Nanobody design against a Streptomyces acyl carrier protein

The target is a Streptomyces acyl carrier protein: MGGRTYMEREEVLGRLQQLCATVLSVPEAAVVPQARLAADLGADSLDFVELEVAVQDTFGVAVDGDERWRKASTVAEVADLLAESEASVGAADVVG

The starting nanobody, numbered sequentially along its chain: EVQLVESGGGLVQAGGSLRLSCVASGIIISNTILAWYRQPPGNERDWVATILRDDTNYADSVKGRFTVSRDNAKNTLYLQMNSLEPEDTATYYCWDVANKIWGQGTLVTVSS

Here is the predicted structure of the unmutated complex.
């Protein structure tokens, strides 16, 4: 199949907010970018496992074993990490 | 046991003001994210405002008219509602996001 599609950070954030709302069973409007997943949104260890799976399924990014992923504490920090991963190849306009 | 109890609702003329209170027990409100929602008659609950520490966020429909604040000594969240419109008629709920606990709600009716 062709090259990768490149997502802008704002689009990544929006999709991540929807995903967090679903996984954590909270309204999307409560998933503000500054919210900490554990301390503010109530994510426990099982929620983090579910979130990692959902992120991999949604963004196609393997986050398993990534130390930066485990250190990310807010919705915005996760979005930054995901957008960074999407940007690593710069393949947005490549036709394969 | 976490409990949230709203009060301050009532009947008010358009253009008027009300202050809602949400008294919390079983949590320390300065350590948690809290939100106000409202449910208009026959409709779904809509987000109104969120407070996370010193950061506040508002729905566009209430921005500039509603202000959220809290009194940590009284463990109470407030919603100051000014310039009320008939469209603000709803049952208002306090929500503890992390614990997923709703209050019982307080009815606000704004007459034209």
């Amino acid at each position: 199949m062709g090259g990768r599609t490149y997502m802008e950070r704002e689009e990544v954030l929006g999709r991540l907010q929807q995903l967090c709302a679903t996984v954590l069973s909270v309204p999307e409007a409560a998933v503000v970018p500054q919210a900490r997943l554990a301390a503010d949104l109530g994510a426990d260890s099982l929620d983090f496992v579910e979130l990692e799976v959902a992120v991999q399924d949604t963004f196609g990014v393997a986050v398993d074993g990534d130390e930066r992923w485990r250190k990310a504490s807010t919705v915005a920090e996760v979005a930054d990490l995901l957008a960074e991963s999407e940007a690593s190849v710069g393949a947005a306009d490549v036709v394969g | 046991e976490v409990q949230l109890v709203e009060s301050g609702g009532g009947l008010v003329q358009a253009g008027g003001s009300l202050r809602l209170s949400c008294v919390a027990s079983g949590i320390i409100i300065s350590n948690t994210i809290l939100a106000w929602y409202r449910q208009p008659p026959g409709n779904e609950r809509d987000w109104v405002a969120t407070i996370l520490r010193d950061d506040t966020n508002y729905a566009d429909s209430v921005k500039g008219r509603f202000t959220v604040s809290r009194d940590n000594a009284k463990n109470t969240l407030y919603l100051q509602m000014n310039s009320l419109e008939p469209e603000d008629t709803a049952t208002y709920y306090c929500w503890d996001v992390a614990n997923k606990i709703w209050g019982q709600g307080t009815l606000v009716t704004v007459s034209s």

Every structure and binding outcome here is a computed prediction, with nothing measured.

1. After R53M/A98M, how well is the nanobody predicted to bind? Probably less well than the starting design, which remains the template, the best design so far. Methionine, flexible and nonpolar, replaces a charged arginine in CDR2 and a small alanine in CDR3. Neither design can be placed reliably on the target, so there are no contacts to explain the difference.

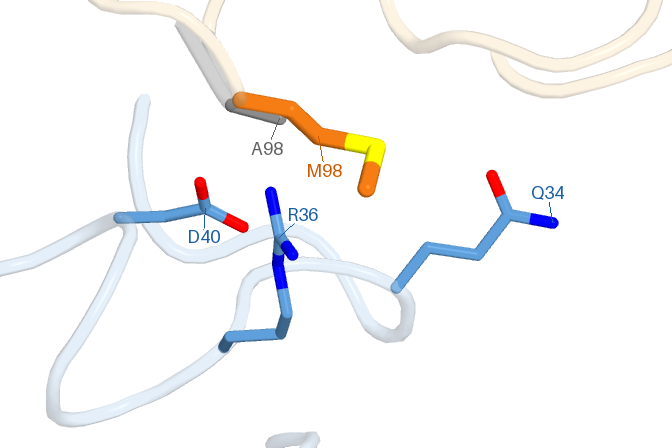
A98M near target Q34, R36 and D40, with the old binder laid onto the new pose, the old side chain gray, the new one orange and the target's residues blue. In every panel, a dashed line is a polar contact in that particular model; the discussion ignores those that don't recur across predictions.

2. Does I33V/L52G bring about stronger predicted binding than the template's? No, it weakens. The first change shortens a side chain in CDR1, and the second removes one from CDR2. Both give up nonpolar surface, but with the binding position still uncertain, the cause is unclear.

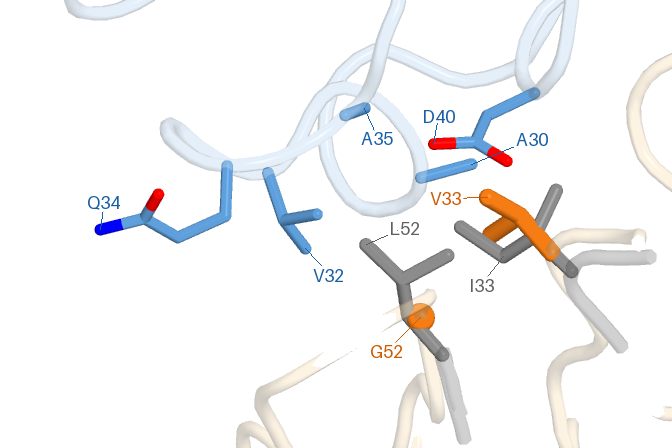
I33V/L52G with target A30, V32, Q34, A35 and D40.

3. With I33H/R53F, is modelled binding tightened or loosened? Tightened, by the look of it, and this variant becomes the template. A well-defined complex now appears. The binder's H33 rests against target A30 and D40 and hydrogen-bonds to the D40 backbone, while its F53 only grazes target R36. Histidine offers both a flat packing surface and polar nitrogens, which isoleucine lacks, and losing the binder's R53 may remove a repulsion from target R36. Either change could account for the gain.

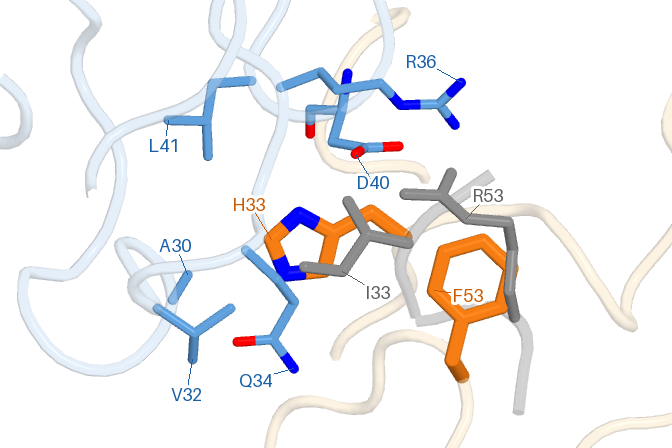
I33H/R53F with target A30, V32, Q34, R36, D40 and L41.

4. What is the predicted verdict on N57G/A98P? Detrimental. In CDR2, the binder's N57 hydrogen-bonds to the backbone of target A29, whereas glycine keeps no lasting contact. P98 retains alanine's contact with target D40 and adds A39, but the binder's neighboring V97 comes away from target V26. The two lost contacts may outweigh the new one.

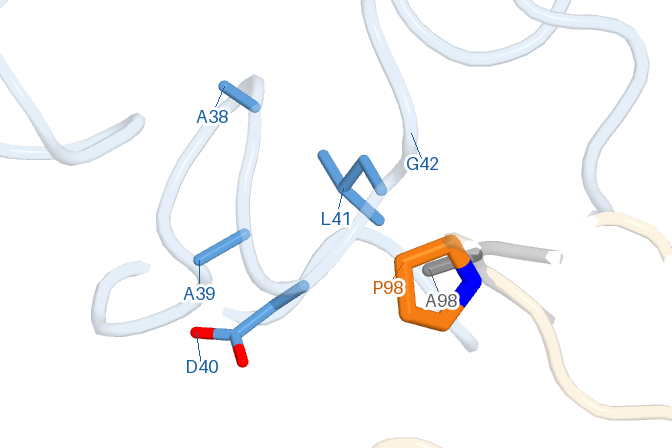
A98P with target A38, A39, D40, L41 and G42.

5. Is the H33E/F53E variant predicted to be a poorer binder than the template? Yes, a far poorer one, with no dependable position on the target. Both of the binder's rings give way to negatively charged glutamates. Since H33 packs against and hydrogen-bonds to the acidic target D40, a likely reading is that the variant trades a useful contact for charge repulsion.

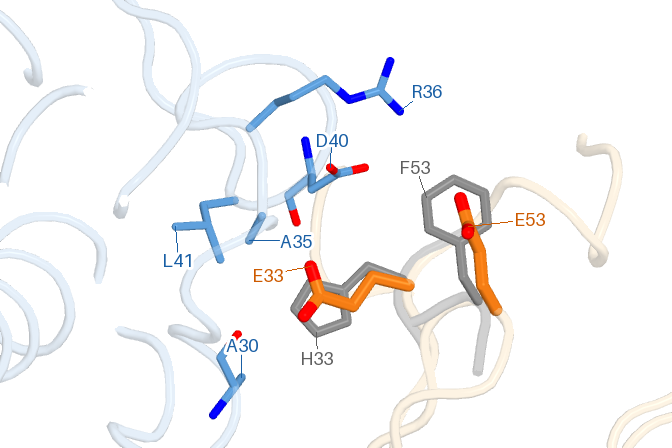
H33E/F53E laid onto the template's pose, with target A30, A35, R36, D40 and L41.

6. After L52R/V97I, how well is the nanobody expected to bind? Probably much less well than before. In the template, the binder's L52 lies against target A35 and D40, and its V97 against target V26, but the variant has no settled binding position. Arginine could in principle pair with target D40, yet it may be too long and polar for leucine's place. The effect of the slightly larger I97 cannot be separated out.

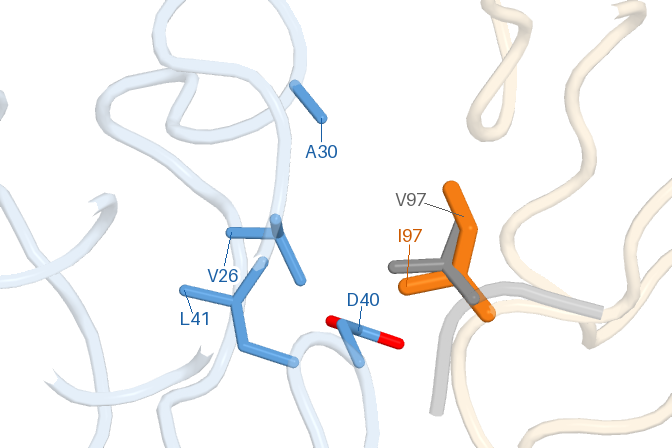
V97I laid onto the template's pose, with target V26, A30, D40 and L41.

7. Does A98V/K100W strengthen predicted binding? No, it weakens greatly, and the complex becomes uncertain. Both changes add bulk to CDR3, where the binder's A98 sits against target D40 and its K100 brushes target L24, S25, V26 and L41. Tryptophan might seem suited to those mostly nonpolar neighbors, but it is rigid and lacks lysine's charged tip. It or the branched V98 may not fit.

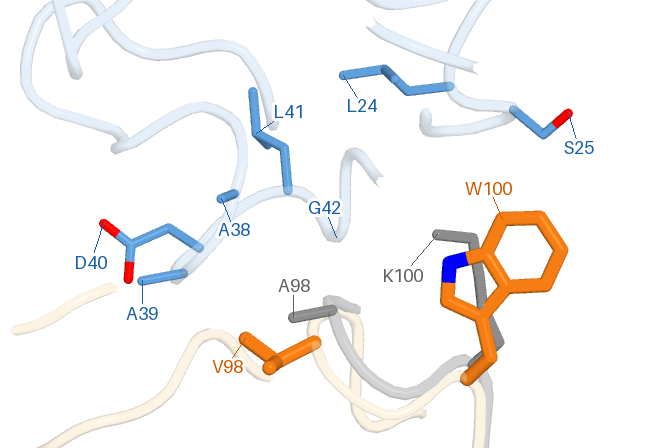
A98V/K100W laid onto the template's pose, with target L24, S25, A38, A39, D40, L41 and G42.

8. With L52M/D55S, is modelled binding tightened or loosened? Much loosened, it seems, and no reliable complex forms. Both changes fall in CDR2. The leucine that packs on target A35 and D40 becomes a more flexible methionine, and the aspartate that hydrogen-bonds to target Q34 becomes a shorter, uncharged serine. Either contact may be helping to hold this template in place.

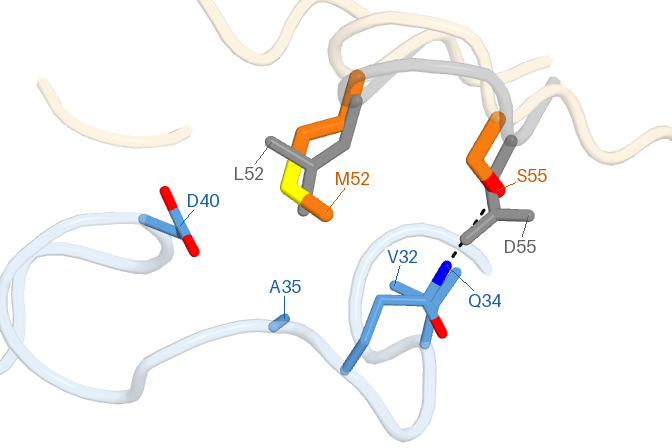
L52M/D55S with target V32, Q34, A35 and D40.

9. And the predicted verdict on L52M/F53V? Strongly detrimental, again leaving the binding position unresolved. The binder's F53 has only a glancing contact with target R36, so the contacts give little reason for valine to cost so much. L52M, which alters the side chain against target A35 and D40, is shared with trial 8. That casts suspicion on methionine, though it is never tested alone.

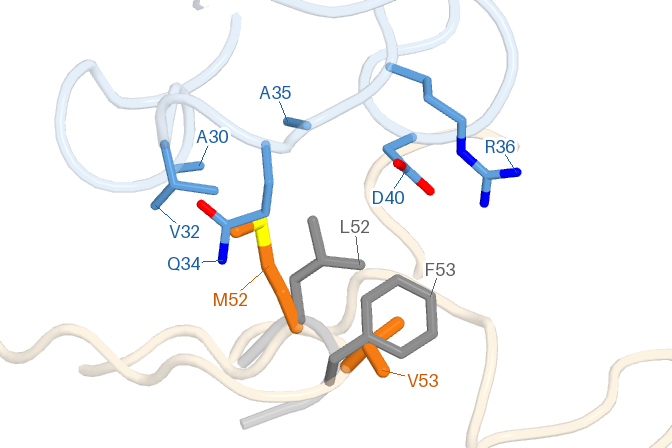
L52M/F53V laid onto the template's pose, with target A30, V32, A35, R36, D40 and L41.

10. Is the H33Y/L52I variant a poorer binder in the prediction? Yes, although it keeps a defined complex. The binder's Y33 retains packing on target A30 and D40, adds L41, and hydrogen-bonds to the backbone of A30 instead of D40. Its I52 adds target Q34 to leucine's contacts with A35 and D40. Elsewhere, the binder's F53 settles against target R36 and its V97 reaches target L41. These broader contacts do not explain the decline, unless the exchanged hydrogen bond matters more.

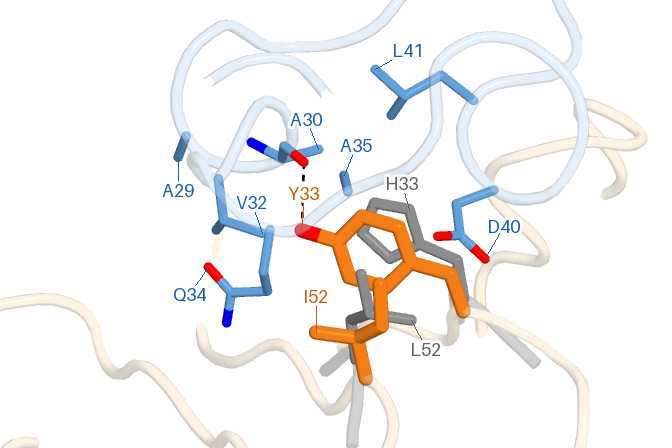
H33Y/L52I with target A29, A30, V32, Q34, A35, D40 and L41.

11. After V97I/K100F, how well is the nanobody predicted to bind? Probably far less well, as it can no longer be placed with confidence. The binder's V97, which meets target V26, grows slightly, and a ring replaces the lysine that skims target L24, S25, V26 and L41. Together with trial 7, this suggests that binder position 100 suits aromatic side chains poorly, though each comes with a second change.

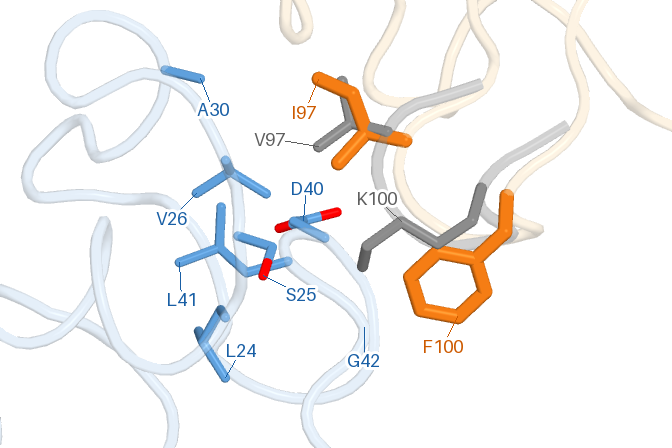
V97I/K100F laid onto the template's pose, with target L24, S25, V26, A30, D40, L41 and G42.

12. Does V97I/A98P bring about stronger predicted binding than the template's? Yes, much stronger, and both changes enter the template. The binder's I97 packs against target L41, whereas valine meets V26. P98 keeps the contact with target D40, and the binder's N57 gains packing on target A29. Proline restricts the backbone and may hold CDR3 so that the longer isoleucine meets the target's leucine. Both changes appear earlier in losing pairs, so they may need each other, or their earlier partners may be responsible for those losses.

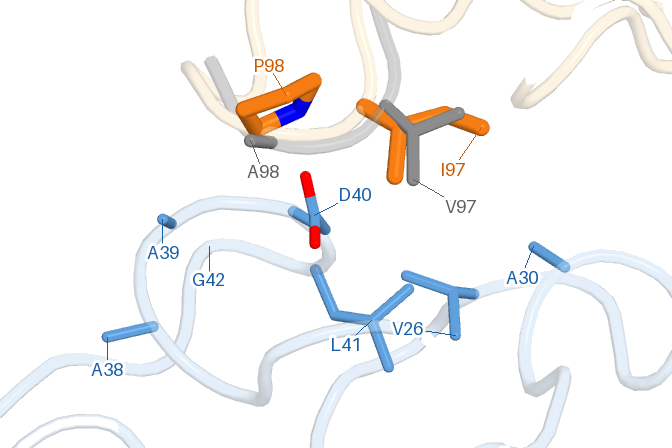
V97I/A98P with target V26, A30, A38, A39, D40, L41 and G42.

13. With I28T/L52I/D55S, is modelled binding tightened or loosened? Apparently tightened, and all three changes are carried forward. In the template from trial 12, the binder's L52 rests on target A30, and isoleucine extends that nonpolar contact to V32. Binder positions 28, in CDR1, and 55 have no steady contact before or after, so D55S now has no hydrogen bond to lose, unlike in trial 8. The added packing is a plausible cause, but no change is isolated, and L52I is also part of the loss in trial 10.

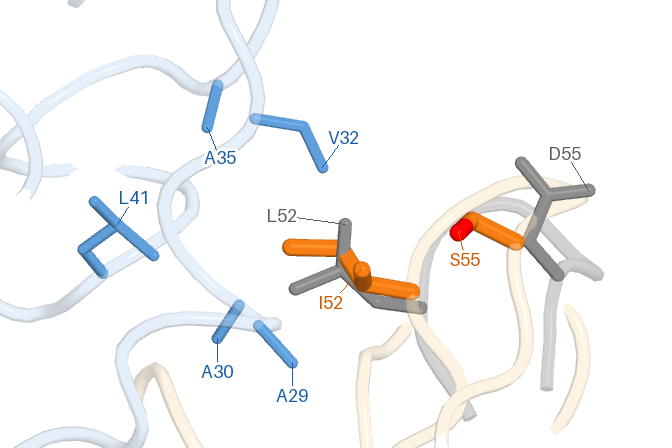
L52I/D55S with target A29, A30, V32, A35 and L41.

14. What is the predicted verdict on H33Y/F53Y/N57L? Highly detrimental, with no trustworthy placement on the target. In the template, the binder's H33 packs on and hydrogen-bonds to target D40, its F53 now lies across target V32, Q34, A35 and D40, and its N57 rests on target A29. The tyrosines need more room than the rings they replace, and leucine removes a polar amide. Any of these could disturb the fit, though H33Y also features in the decline in trial 10.

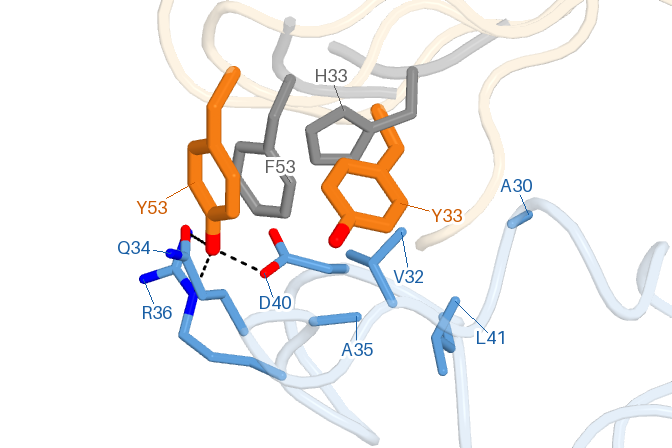
H33Y/F53Y with target A30, V32, Q34, A35, R36, D40 and L41.

15. Is the F53G/I97V variant expected to bind more poorly than the template? Yes, far more poorly, and its position becomes uncertain. Glycine removes the ring that covers target V32, Q34, A35 and D40, while valine shortens the side chain that reaches target L41. Lost packing in CDR2, CDR3 or both is the likely cause.

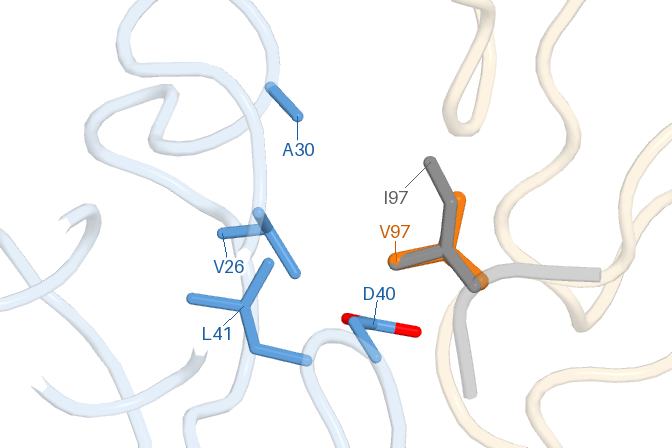
I97V with target V26, A30, D40 and L41.

16. After I52F/N57Y, how well does the nanobody bind in the model? Probably much less well than before, with no clear binding arrangement. The binder's I52 fits against target A30 and V32, and its N57 against target A29. These small target side chains bring CDR2 close to the surface, which may leave too little room for one or both new rings.

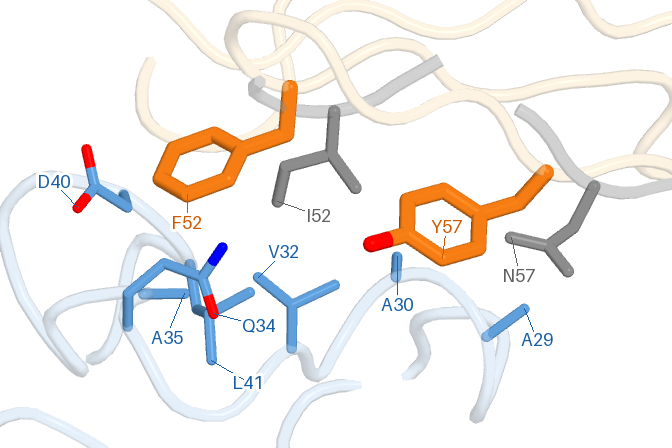
I52F/N57Y with target A29, A30, V32, Q34, A35, D40 and L41.

17. Does T50I/I52N/F53D strengthen predicted binding? No, it weakens greatly, though the complex stays defined. In CDR2, I50 keeps threonine's contacts with target A29 and A30 and adds P27, which the binder's Y37 also reaches. The polar N52 keeps target V32 but loses A30. D53 gives up phenylalanine's broad packing and puts a negative charge near target D40. That repulsion and the lost nonpolar contacts probably outweigh the gains.

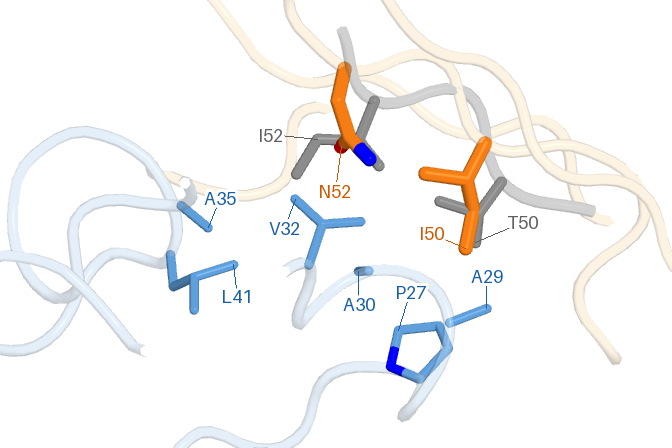
T50I/I52N with target P27, A29, A30, V32, A35 and L41.

The best design overall comes from trial 13. It carries I28T/I33H/L52I/R53F/D55S/V97I/A98P and is predicted to bind far better than the start, through a confidently modelled interface.

Its sequence is: EVQLVESGGGLVQAGGSLRLSCVASGITISNTHLAWYRQPPGNERDWVATIIFDSTNYADSVKGRFTVSRDNAKNTLYLQMNSLEPEDTATYYCWDIPNKIWGQGTLVTVSS

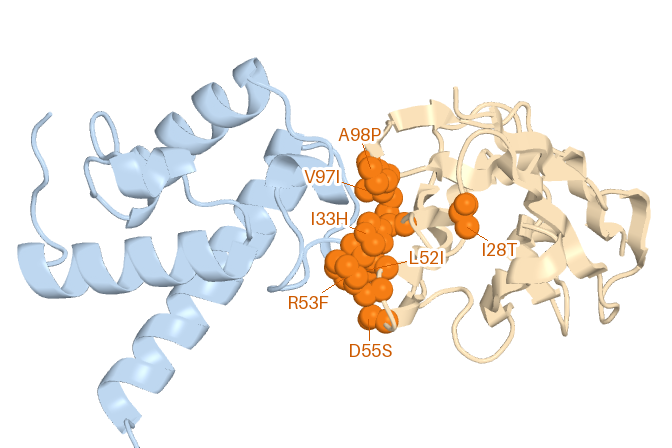
The whole final complex, with the target pale blue, the binder pale orange and the side chains that differ from the start as orange spheres.

The predictions favor a binder that covers the target's nonpolar patch and meets its D40 without a negative charge. Around target D40, they favor histidine at binder position 33 for packing and a hydrogen bond, phenylalanine at 53 to span target V32, Q34 and A35 as well, and proline at 98. Beside the proline, isoleucine at 97 suits target L41.

Against target A29, A30 and V32, the favored binder side chains are modest in size: T50, the branched nonpolar I52, and N57. The binder's framework W47 covers target P27 and A29, and its W95 covers target V26, though neither is varied. Lysine at 100 supplies hydrogen bonds to the backbone of target L24 and L41.

The predictions disfavor acidic residues at binder positions 33 and 53, tyrosine at 33, loss of the ring at 53, long, aromatic or polar replacements at 52, and aromatic rings at 57 and 100. Every trial combines changes, so these preferences are inferences, and a change that accompanies a loss in one setting can belong to a gain in another.